The binder covers a patch of helices and loops on a TIR domain-containing protein from Corynebacterium sp., where tryptophans, histidines and a valine lie among charged side chains. The structures here are computed, so every effect on binding is a prediction rather than a measurement.

Target sequence: MTTTAYYSFHHKNDDHRVRLVHEIDTVTGQPLLEKQEWDRVKAGGNRAVKEWVDEKMSASDVVIVLVGGESAGRHWVGHEIEQAWEDGIPLLGVRIHGLAGAEGEVGEEGEDPFGRVDGVHGVPLFDPTQRDEHGEIDSAATLATLRERLPEWAGQGVIGA

Starting binder, 63 residues: SEREMTEEDRELERELEALKNKRKEFMKKHYGKGGLSQDDFFELMDIIFGIEKYQRKIRRRRQ

The binder meets this surface mainly through its second helix. Each mutant is compared with the parent sequence, the best design so far. Substitutions are always in the binder, and target residues are marked as such.

## Mutant 1

Asp46 forms a salt bridge with target Arg74 and hydrogen-bonds to the backbone of target His75 and Trp76. Glu52 pairs with target Lys50. Does Asp46Trp/Glu52Trp strengthen, weaken or preserve binding?

Prediction: Weakens it, by this estimate. No reliable bound structure emerges. Bulky, neutral indoles probably cannot replace two carboxylates facing positive charges.

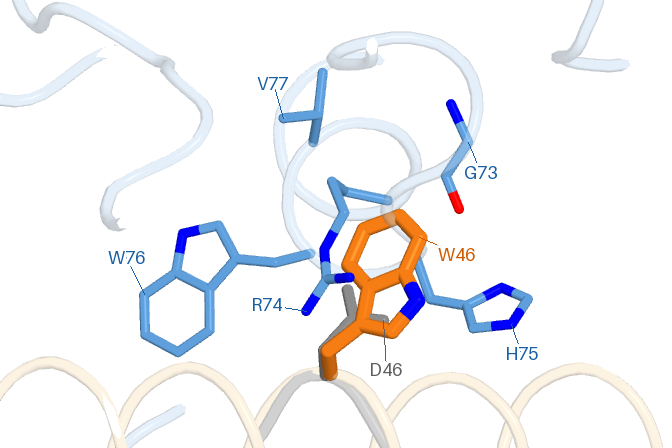
Asp46Trp, laid onto the parent's pose near target Arg74, His75 and Trp76, with the old side chain gray, the new one orange and target residues blue. The close-ups each come from a single predicted structure, whose polar contacts are dashed; only those that persist from model to model count as bonds in the text.

## Mutant 2

Leu19, in the first helix, grazes target His75, while Phe42 rests against target His11 and Trp76. What's the verdict on Leu19Asn/Phe42Thr?

Prediction: Unfavourable, with weaker binding expected and no dependable placement. Threonine may be too small to span the two rings, though Asn19 could also contribute.

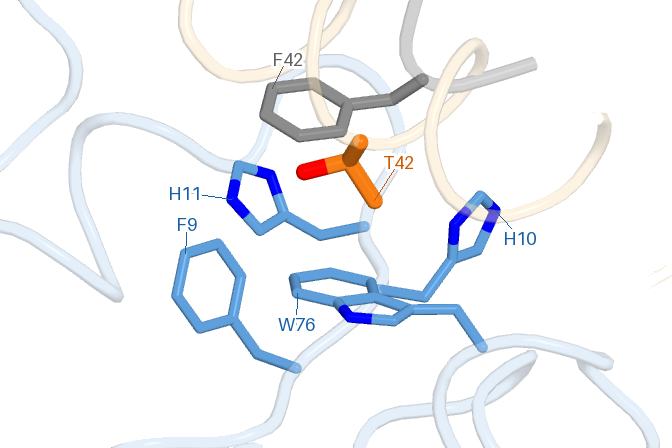
Phe42Thr near target His11 and Trp76.

## Mutant 3

Met45 lies against target Val49 and Trp76, and Arg56 pairs with target Glu82. True or false: Met45Val/Arg56Phe weakens binding.

Prediction: True, and the modelled docking becomes uncertain. Valine has less reach than methionine and phenylalanine cannot form a salt bridge, so either could be responsible.

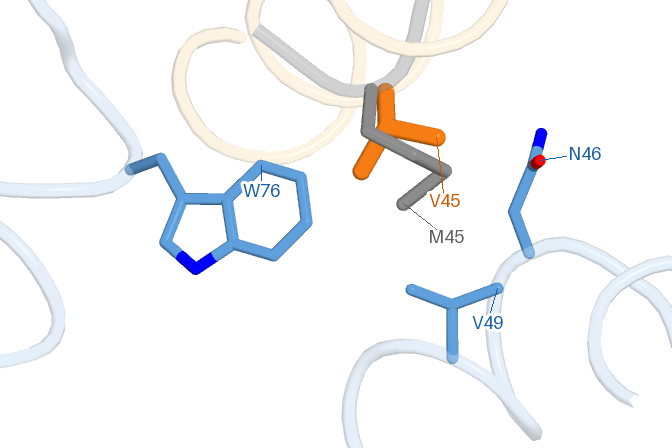
Met45Val near target Asn46, Val49 and Trp76.

## Mutant 4

Gly34, in a loop, and Leu44 make no lasting target contact; Met45 touches target Val49 and Trp76. Does Gly34Lys/Leu44Tyr/Met45Tyr help, hurt or do neither?

Prediction: Helps, and this becomes the parent sequence. Tyr45 keeps methionine's partners and hydrogen-bonds to target Asn46, which Tyr44 also brushes as Ile48 loses its packing there. Lys34 finds no steady partner. Added contact around the asparagine may help, but no substitution can be credited alone.

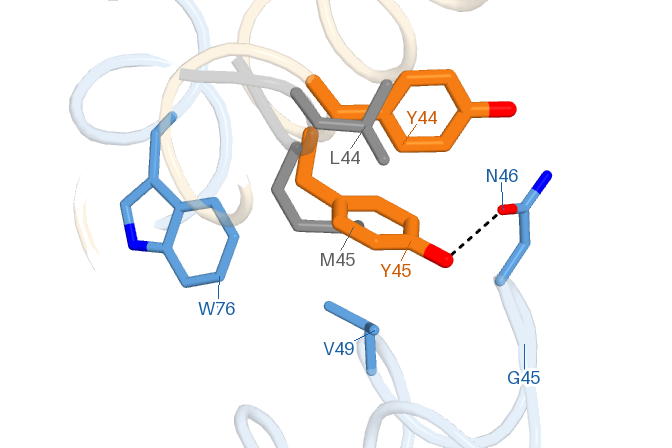
Leu44Tyr and Met45Tyr near target Asn46, Val49 and Trp76.

## Mutant 5

Ile48 now only skims target Asn46, while Phe49 nestles among target Lys50, His75, Trp76 and His79. Is Ile48Asp/Phe49Gln an upgrade over the parent sequence?

Prediction: No, it's a steep downgrade, with no credible complex. Losing a ring with four partners is the likelier cause, although the new charge may add to it.

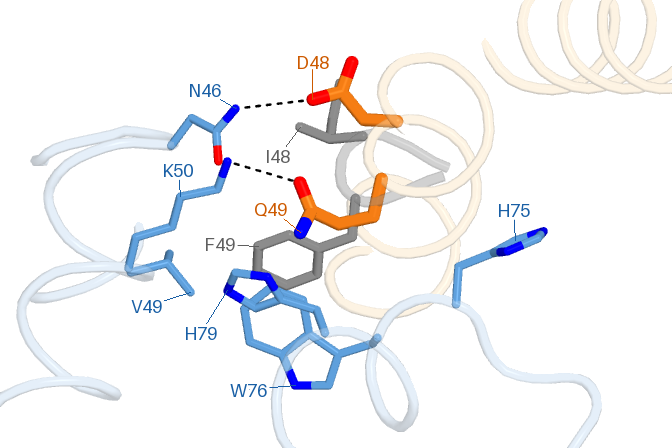
Ile48Asp and Phe49Gln near target Asn46, Lys50, His75, Trp76 and His79.

## Mutant 6

Gln38 leans on target Trp38, and Phe42 on target His11 and Trp76. What is your best estimate for Gln38Met/Phe42Asp?

Prediction: Binding weakens greatly, and the binder cannot be placed reliably. Burying aspartate against aromatic rings would probably cost hydration with little in return.

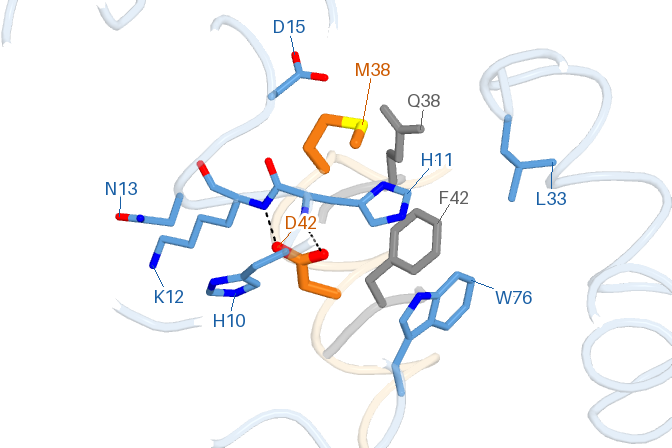
Gln38Met and Phe42Asp near target His11, Lys12 and Trp76.

## Mutant 7

Tyr45 hydrogen-bonds to target Asn46 and contacts target Val49 and Trp76. Tyr54 grazes target His75. What's the verdict on Tyr45Ile/Tyr54Trp?

Prediction: Unfavourable, with weaker modelled binding. Ile45 keeps the hydrophobic partners but leaves target Asn46, which Ile48 and Glu52 now engage. Trp54 remains marginal, and Lys53 loses its hydrogen bond to target His75. A short, branched side chain may fit position 45 poorly, as with valine.

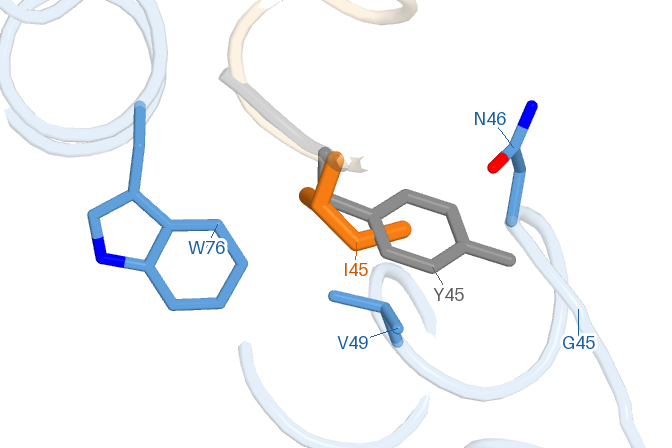
Tyr45Ile near target Asn46, Val49 and Trp76.

## Mutant 8

Neither Leu12, in the first helix, nor Tyr31, in a loop, touches the target consistently. True or false: Leu12Tyr/Tyr31Pro weakens binding.

Prediction: False, binding is expected to strengthen, and both substitutions carry forward. Tyr12 just reaches target Asp118, and Pro31 has no steady contact. This hardly explains the gain; proline might stiffen the loop.

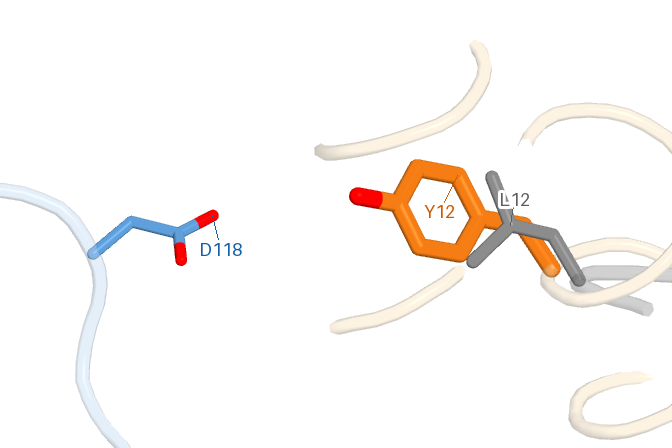
Leu12Tyr near target Asp118.

## Mutant 9

Tyr45 has its hydrogen bond to target Asn46 and its packing on target Val49 and Trp76, while Arg60 brushes target Glu86. How would you rate Tyr45Phe/Arg60Pro?

Prediction: It hurts. Phe45 keeps the packing and adds target Gly45 but lacks the hydrogen bond, and Pro60 is out of contact. The missing hydroxyl may matter, or proline may fray the helix end.

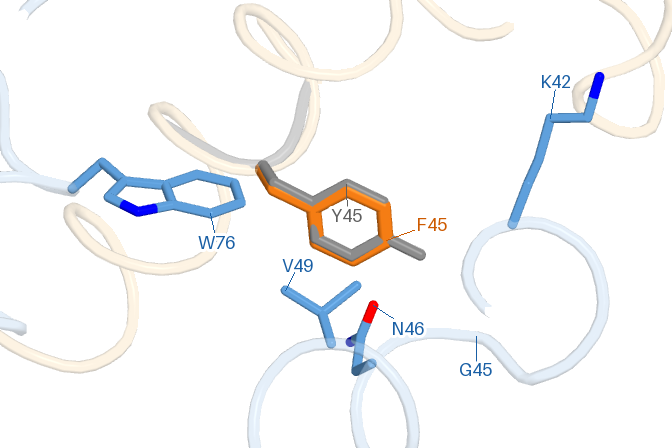
Tyr45Phe near target Gly45, Asn46, Val49 and Trp76.

## Mutant 10

Phe42 now touches target His11, Trp38 and Trp76, and Arg56 pairs with target Glu82. Is Phe42Asn/Arg56His an upgrade?

Prediction: No, it's a large downgrade, leaving the binding mode unresolved. Asparagine offers little nonpolar surface, and the shorter, mostly neutral histidine is probably a poor partner for glutamate.

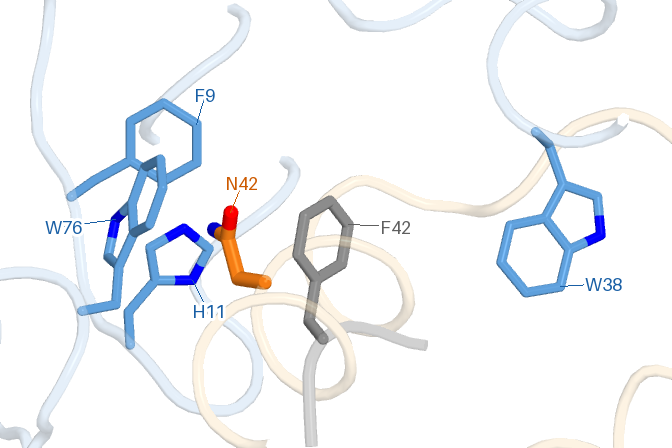
Phe42Asn near target His11, Trp38 and Trp76.

## Mutant 11

Asp46 holds target Arg74 and the adjoining backbone; Phe49 sits among target Lys50, His75, Trp76 and His79. Does Asp46Glu/Phe49Tyr strengthen, weaken or preserve binding?

Prediction: Weakens it sharply, with no trustworthy docked structure. The substitutions add only a methylene and a hydroxyl, suggesting that at least one site has little room to spare.

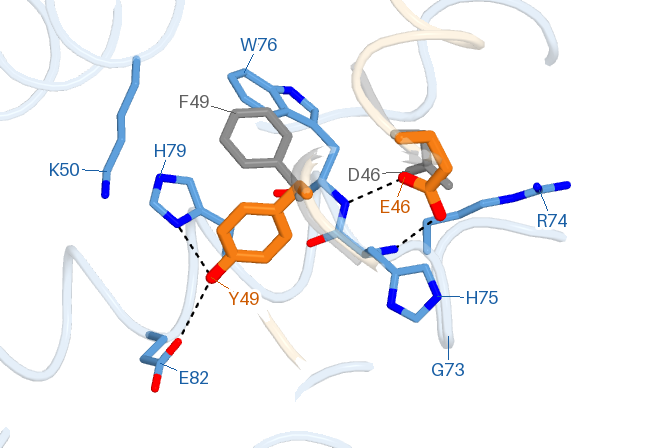
Asp46Glu and Phe49Tyr near target Arg74, His75, Trp76 and His79.

## Mutant 12

Phe42 contacts target His11, Trp38 and Trp76, and Arg56 bridges to target Glu82. What's the verdict on Phe42Ile/Arg56Ser?

Prediction: Very unfavourable, with much weaker binding expected. Ile42 reaches all three rings, but Ser56 has no steady partner. The lost salt bridge may be costly, and isoleucine may touch the same residues less snugly than a flat ring does.

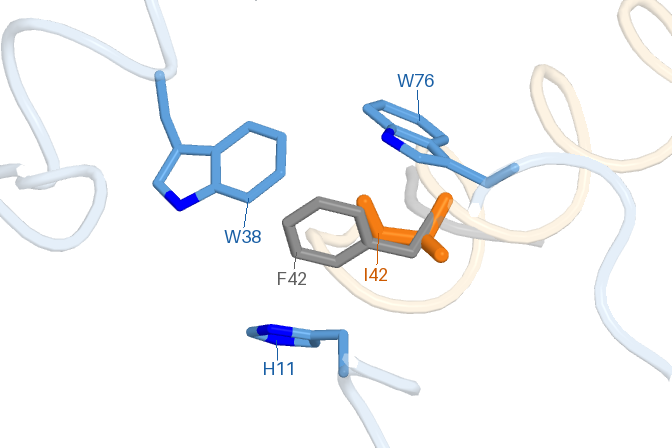
Phe42Ile near target His11, Trp38 and Trp76.

## Mutant 13

Phe42 lies against those same three target rings, and Asp46 binds target Arg74 and the backbone of target His75 and Trp76. True or false: Phe42Trp/Asp46Glu weakens binding.

Prediction: True. Trp42 keeps target His11 and Trp76 but loses target Trp38, perhaps because the larger ring sits differently. Glu46 reproduces all of aspartate's contacts, hinting that Tyr49 was the greater problem in mutant 11.

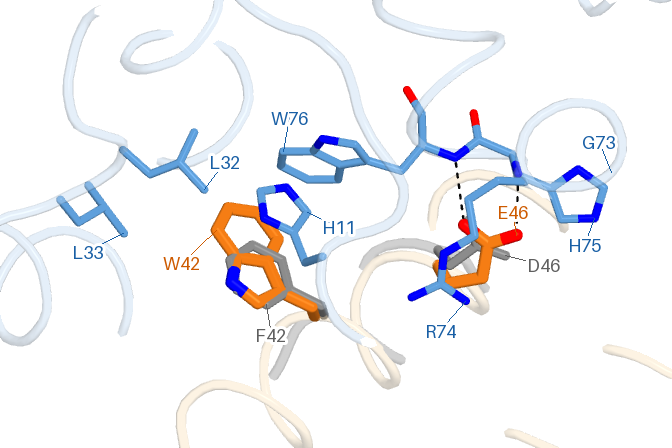
Phe42Trp and Asp46Glu near target His11, Arg74, His75 and Trp76.

## Mutant 14

Lys24, in the first helix, has no stable target contact. Tyr45 hydrogen-bonds to target Asn46 and touches target Val49 and Trp76. Does Lys24Ala/Tyr45Met help, hurt or do neither?

Prediction: Helps, giving a new parent sequence. The restored Met45 contacts all three residues without a hydrogen bond, so that bond appears dispensable. Ile48 returns to target Asn46, and Gln38 meets target Lys35. Flexible methionine may fit better, or Ala24, still out of contact, may stabilize its helix.

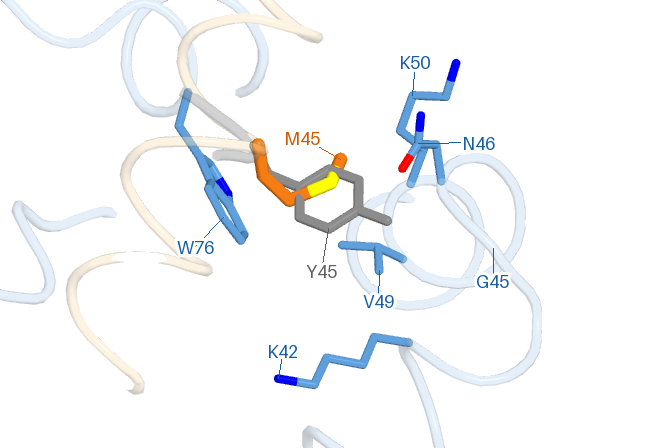
Tyr45Met near target Asn46, Val49 and Trp76.

## Mutant 15

Phe49 sits among target Lys50, His75, Trp76 and His79, Glu52 pairs with that lysine, and Tyr54 skims target His75. Is Phe49Pro/Glu52Ala/Tyr54Gln an upgrade?

Prediction: No, it's a severe downgrade, and no convincing complex forms. A ring and a charge disappear together, and proline probably distorts the binding helix.

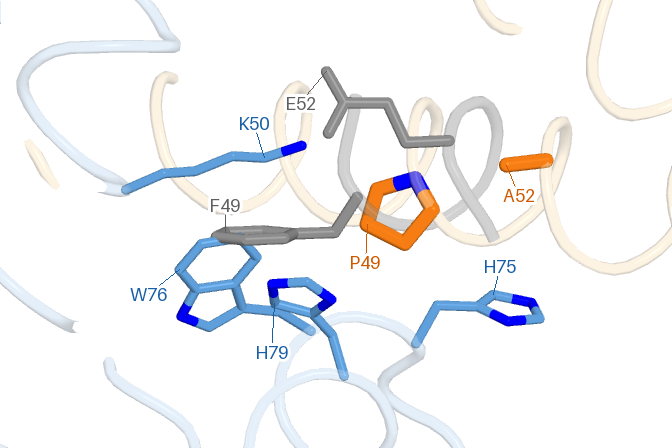
Phe49Pro and Glu52Ala near target Lys50, His75, Trp76 and His79.

## Mutant 16

Glu4, in the N-terminal loop, and Phe26, in the first helix, have no lasting target partners. What is your best estimate for Glu4Pro/Phe26Ile?

Prediction: Binding strengthens, by this estimate, and both substitutions are kept. Neither new residue engages the target. Elsewhere, Lys33 gains a hydrogen bond to target Asn46, while Arg60 loses a salt bridge to target Glu86. Any benefit is presumably indirect, through the binder's own shape.

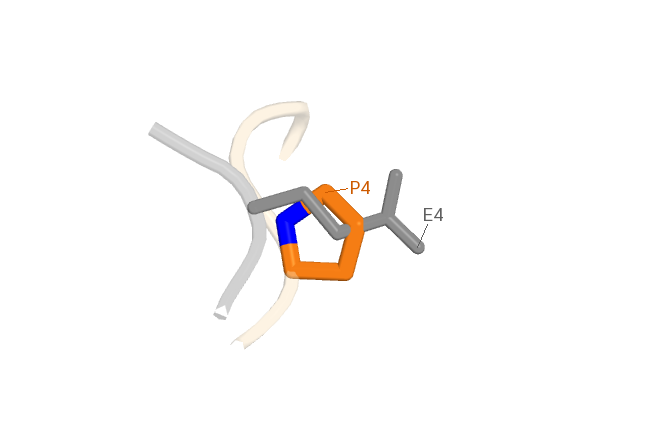
Glu4Pro, with the old binder laid onto the new pose and no target residue close enough to draw.

## Mutant 17

Asp39 rests on target Lys12, and Glu52 forms a salt bridge with target Lys50. What's the verdict on Asp39Glu/Glu52Arg?

Prediction: Strongly unfavourable for binding. Glu39 keeps its contact, but Arg52 has none, and Tyr44 loses its packing and hydrogen bond with target Asn46. Contacts gained around binder positions 36 to 42 do not compensate. Placing a positive charge beside the lysine is the likeliest cause.

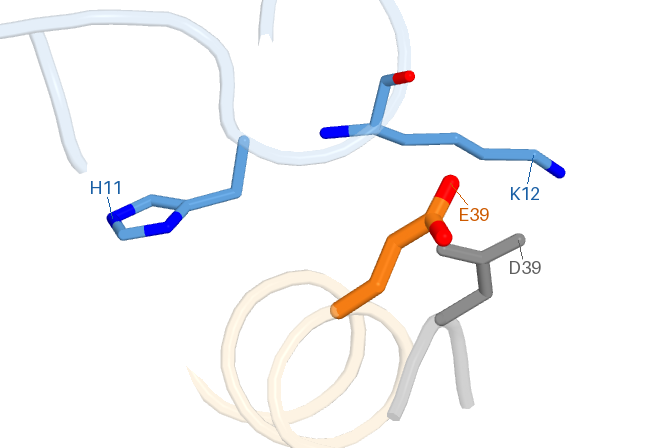
Asp39Glu near target His11 and Lys12.

## Mutant 18

Phe49 contacts target Lys50, His75, Trp76 and His79, whereas Arg60 now has no steady partner. True or false: Phe49Gln/Arg60Lys weakens binding.

Prediction: True, and by a wide margin. Gln49 hydrogen-bonds to target Lys50 and His79 and still touches the three rings, but Phe42 loses target Trp76. With Lys60 also out of contact, the result suggests that polar bonds cannot replace phenylalanine's packing here.

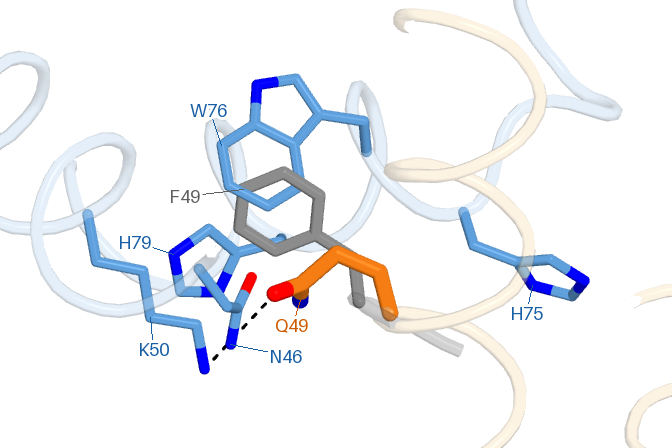
Phe49Gln near target Lys50, His75, Trp76 and His79.

## Mutant 19

Lys33 hydrogen-bonds to target Asn46, while Phe42 and Phe49 each contact a cluster of target rings that includes Trp76. How would you rate Lys33Ser/Phe42Gln/Phe49Trp?

Prediction: It hurts badly. Ser33 only grazes target Lys35, Gln42 hydrogen-bonds to the backbone of target Phe9 and His11, and Trp49 retains phenylalanine's partners. The binder shifts, breaking Glu43's salt bridge to target Arg74 and Tyr44's hydrogen bond to target Asn46. The new bonds apparently cannot offset that displacement.

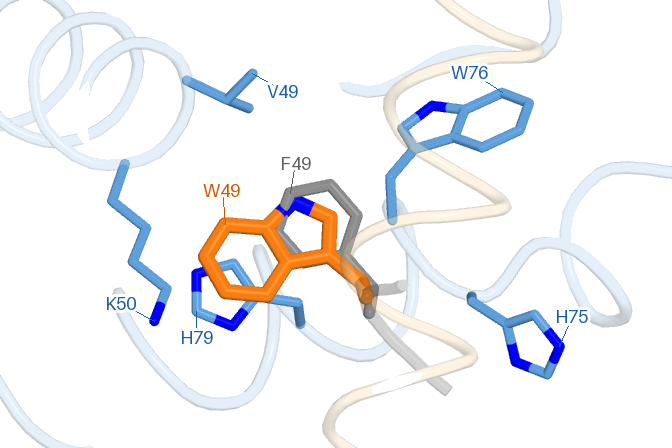
Phe49Trp near target Lys50, His75, Trp76 and His79.

## What the target wants

The best design is mutant 16, predicted to bind far better than the start through a confidently modelled interface. It carries Glu4Pro/Leu12Tyr/Lys24Ala/Phe26Ile/Tyr31Pro/Gly34Lys/Leu44Tyr.

Its sequence: SERPMTEEDREYERELEALKNKRAEIMKKHPGKKGLSQDDFFEYMDIIFGIEKYQRKIRRRRQ

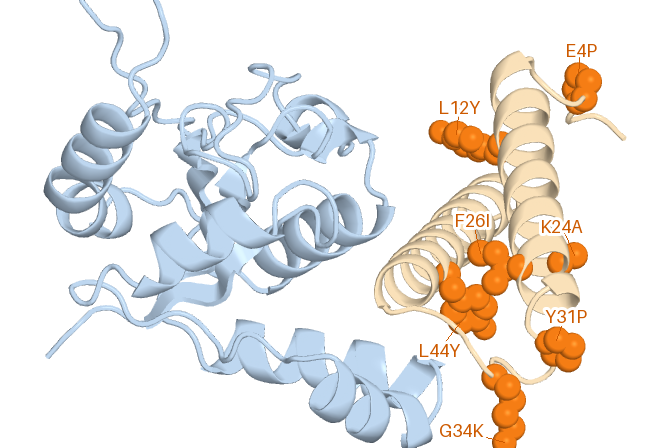
The whole final complex, with the target pale blue, the binder pale orange and side chains that differ from the start as orange spheres.

The predictions favor a helix presenting Phe42, Met45 and Phe49 around target Trp76, with the untested Phe41 against target Trp38, Lys42 and Val49. Every mutant replacing Phe42 or Phe49 fares worse, even with another aromatic, though none changes one position alone. Position 45 appears to suit a long side chain, methionine or tyrosine, that reaches target Asn46, where binder Lys33, Tyr44 and Ile48 also gather.

Around this core, the models favor complementary charges: Glu43 and Asp46 facing target Arg74, Glu52 facing target Lys50, and Arg56 facing target Glu82. Asp46 also holds the target's backbone, and Lys57 pairs with target Asp118.

The predictions argue against small or polar replacements for the phenylalanines, branched residues at 45, proline in the binding helix, and removing or reversing the paired charges. The modelled gains come with that core preserved and the edges, loops and first helix adjusted.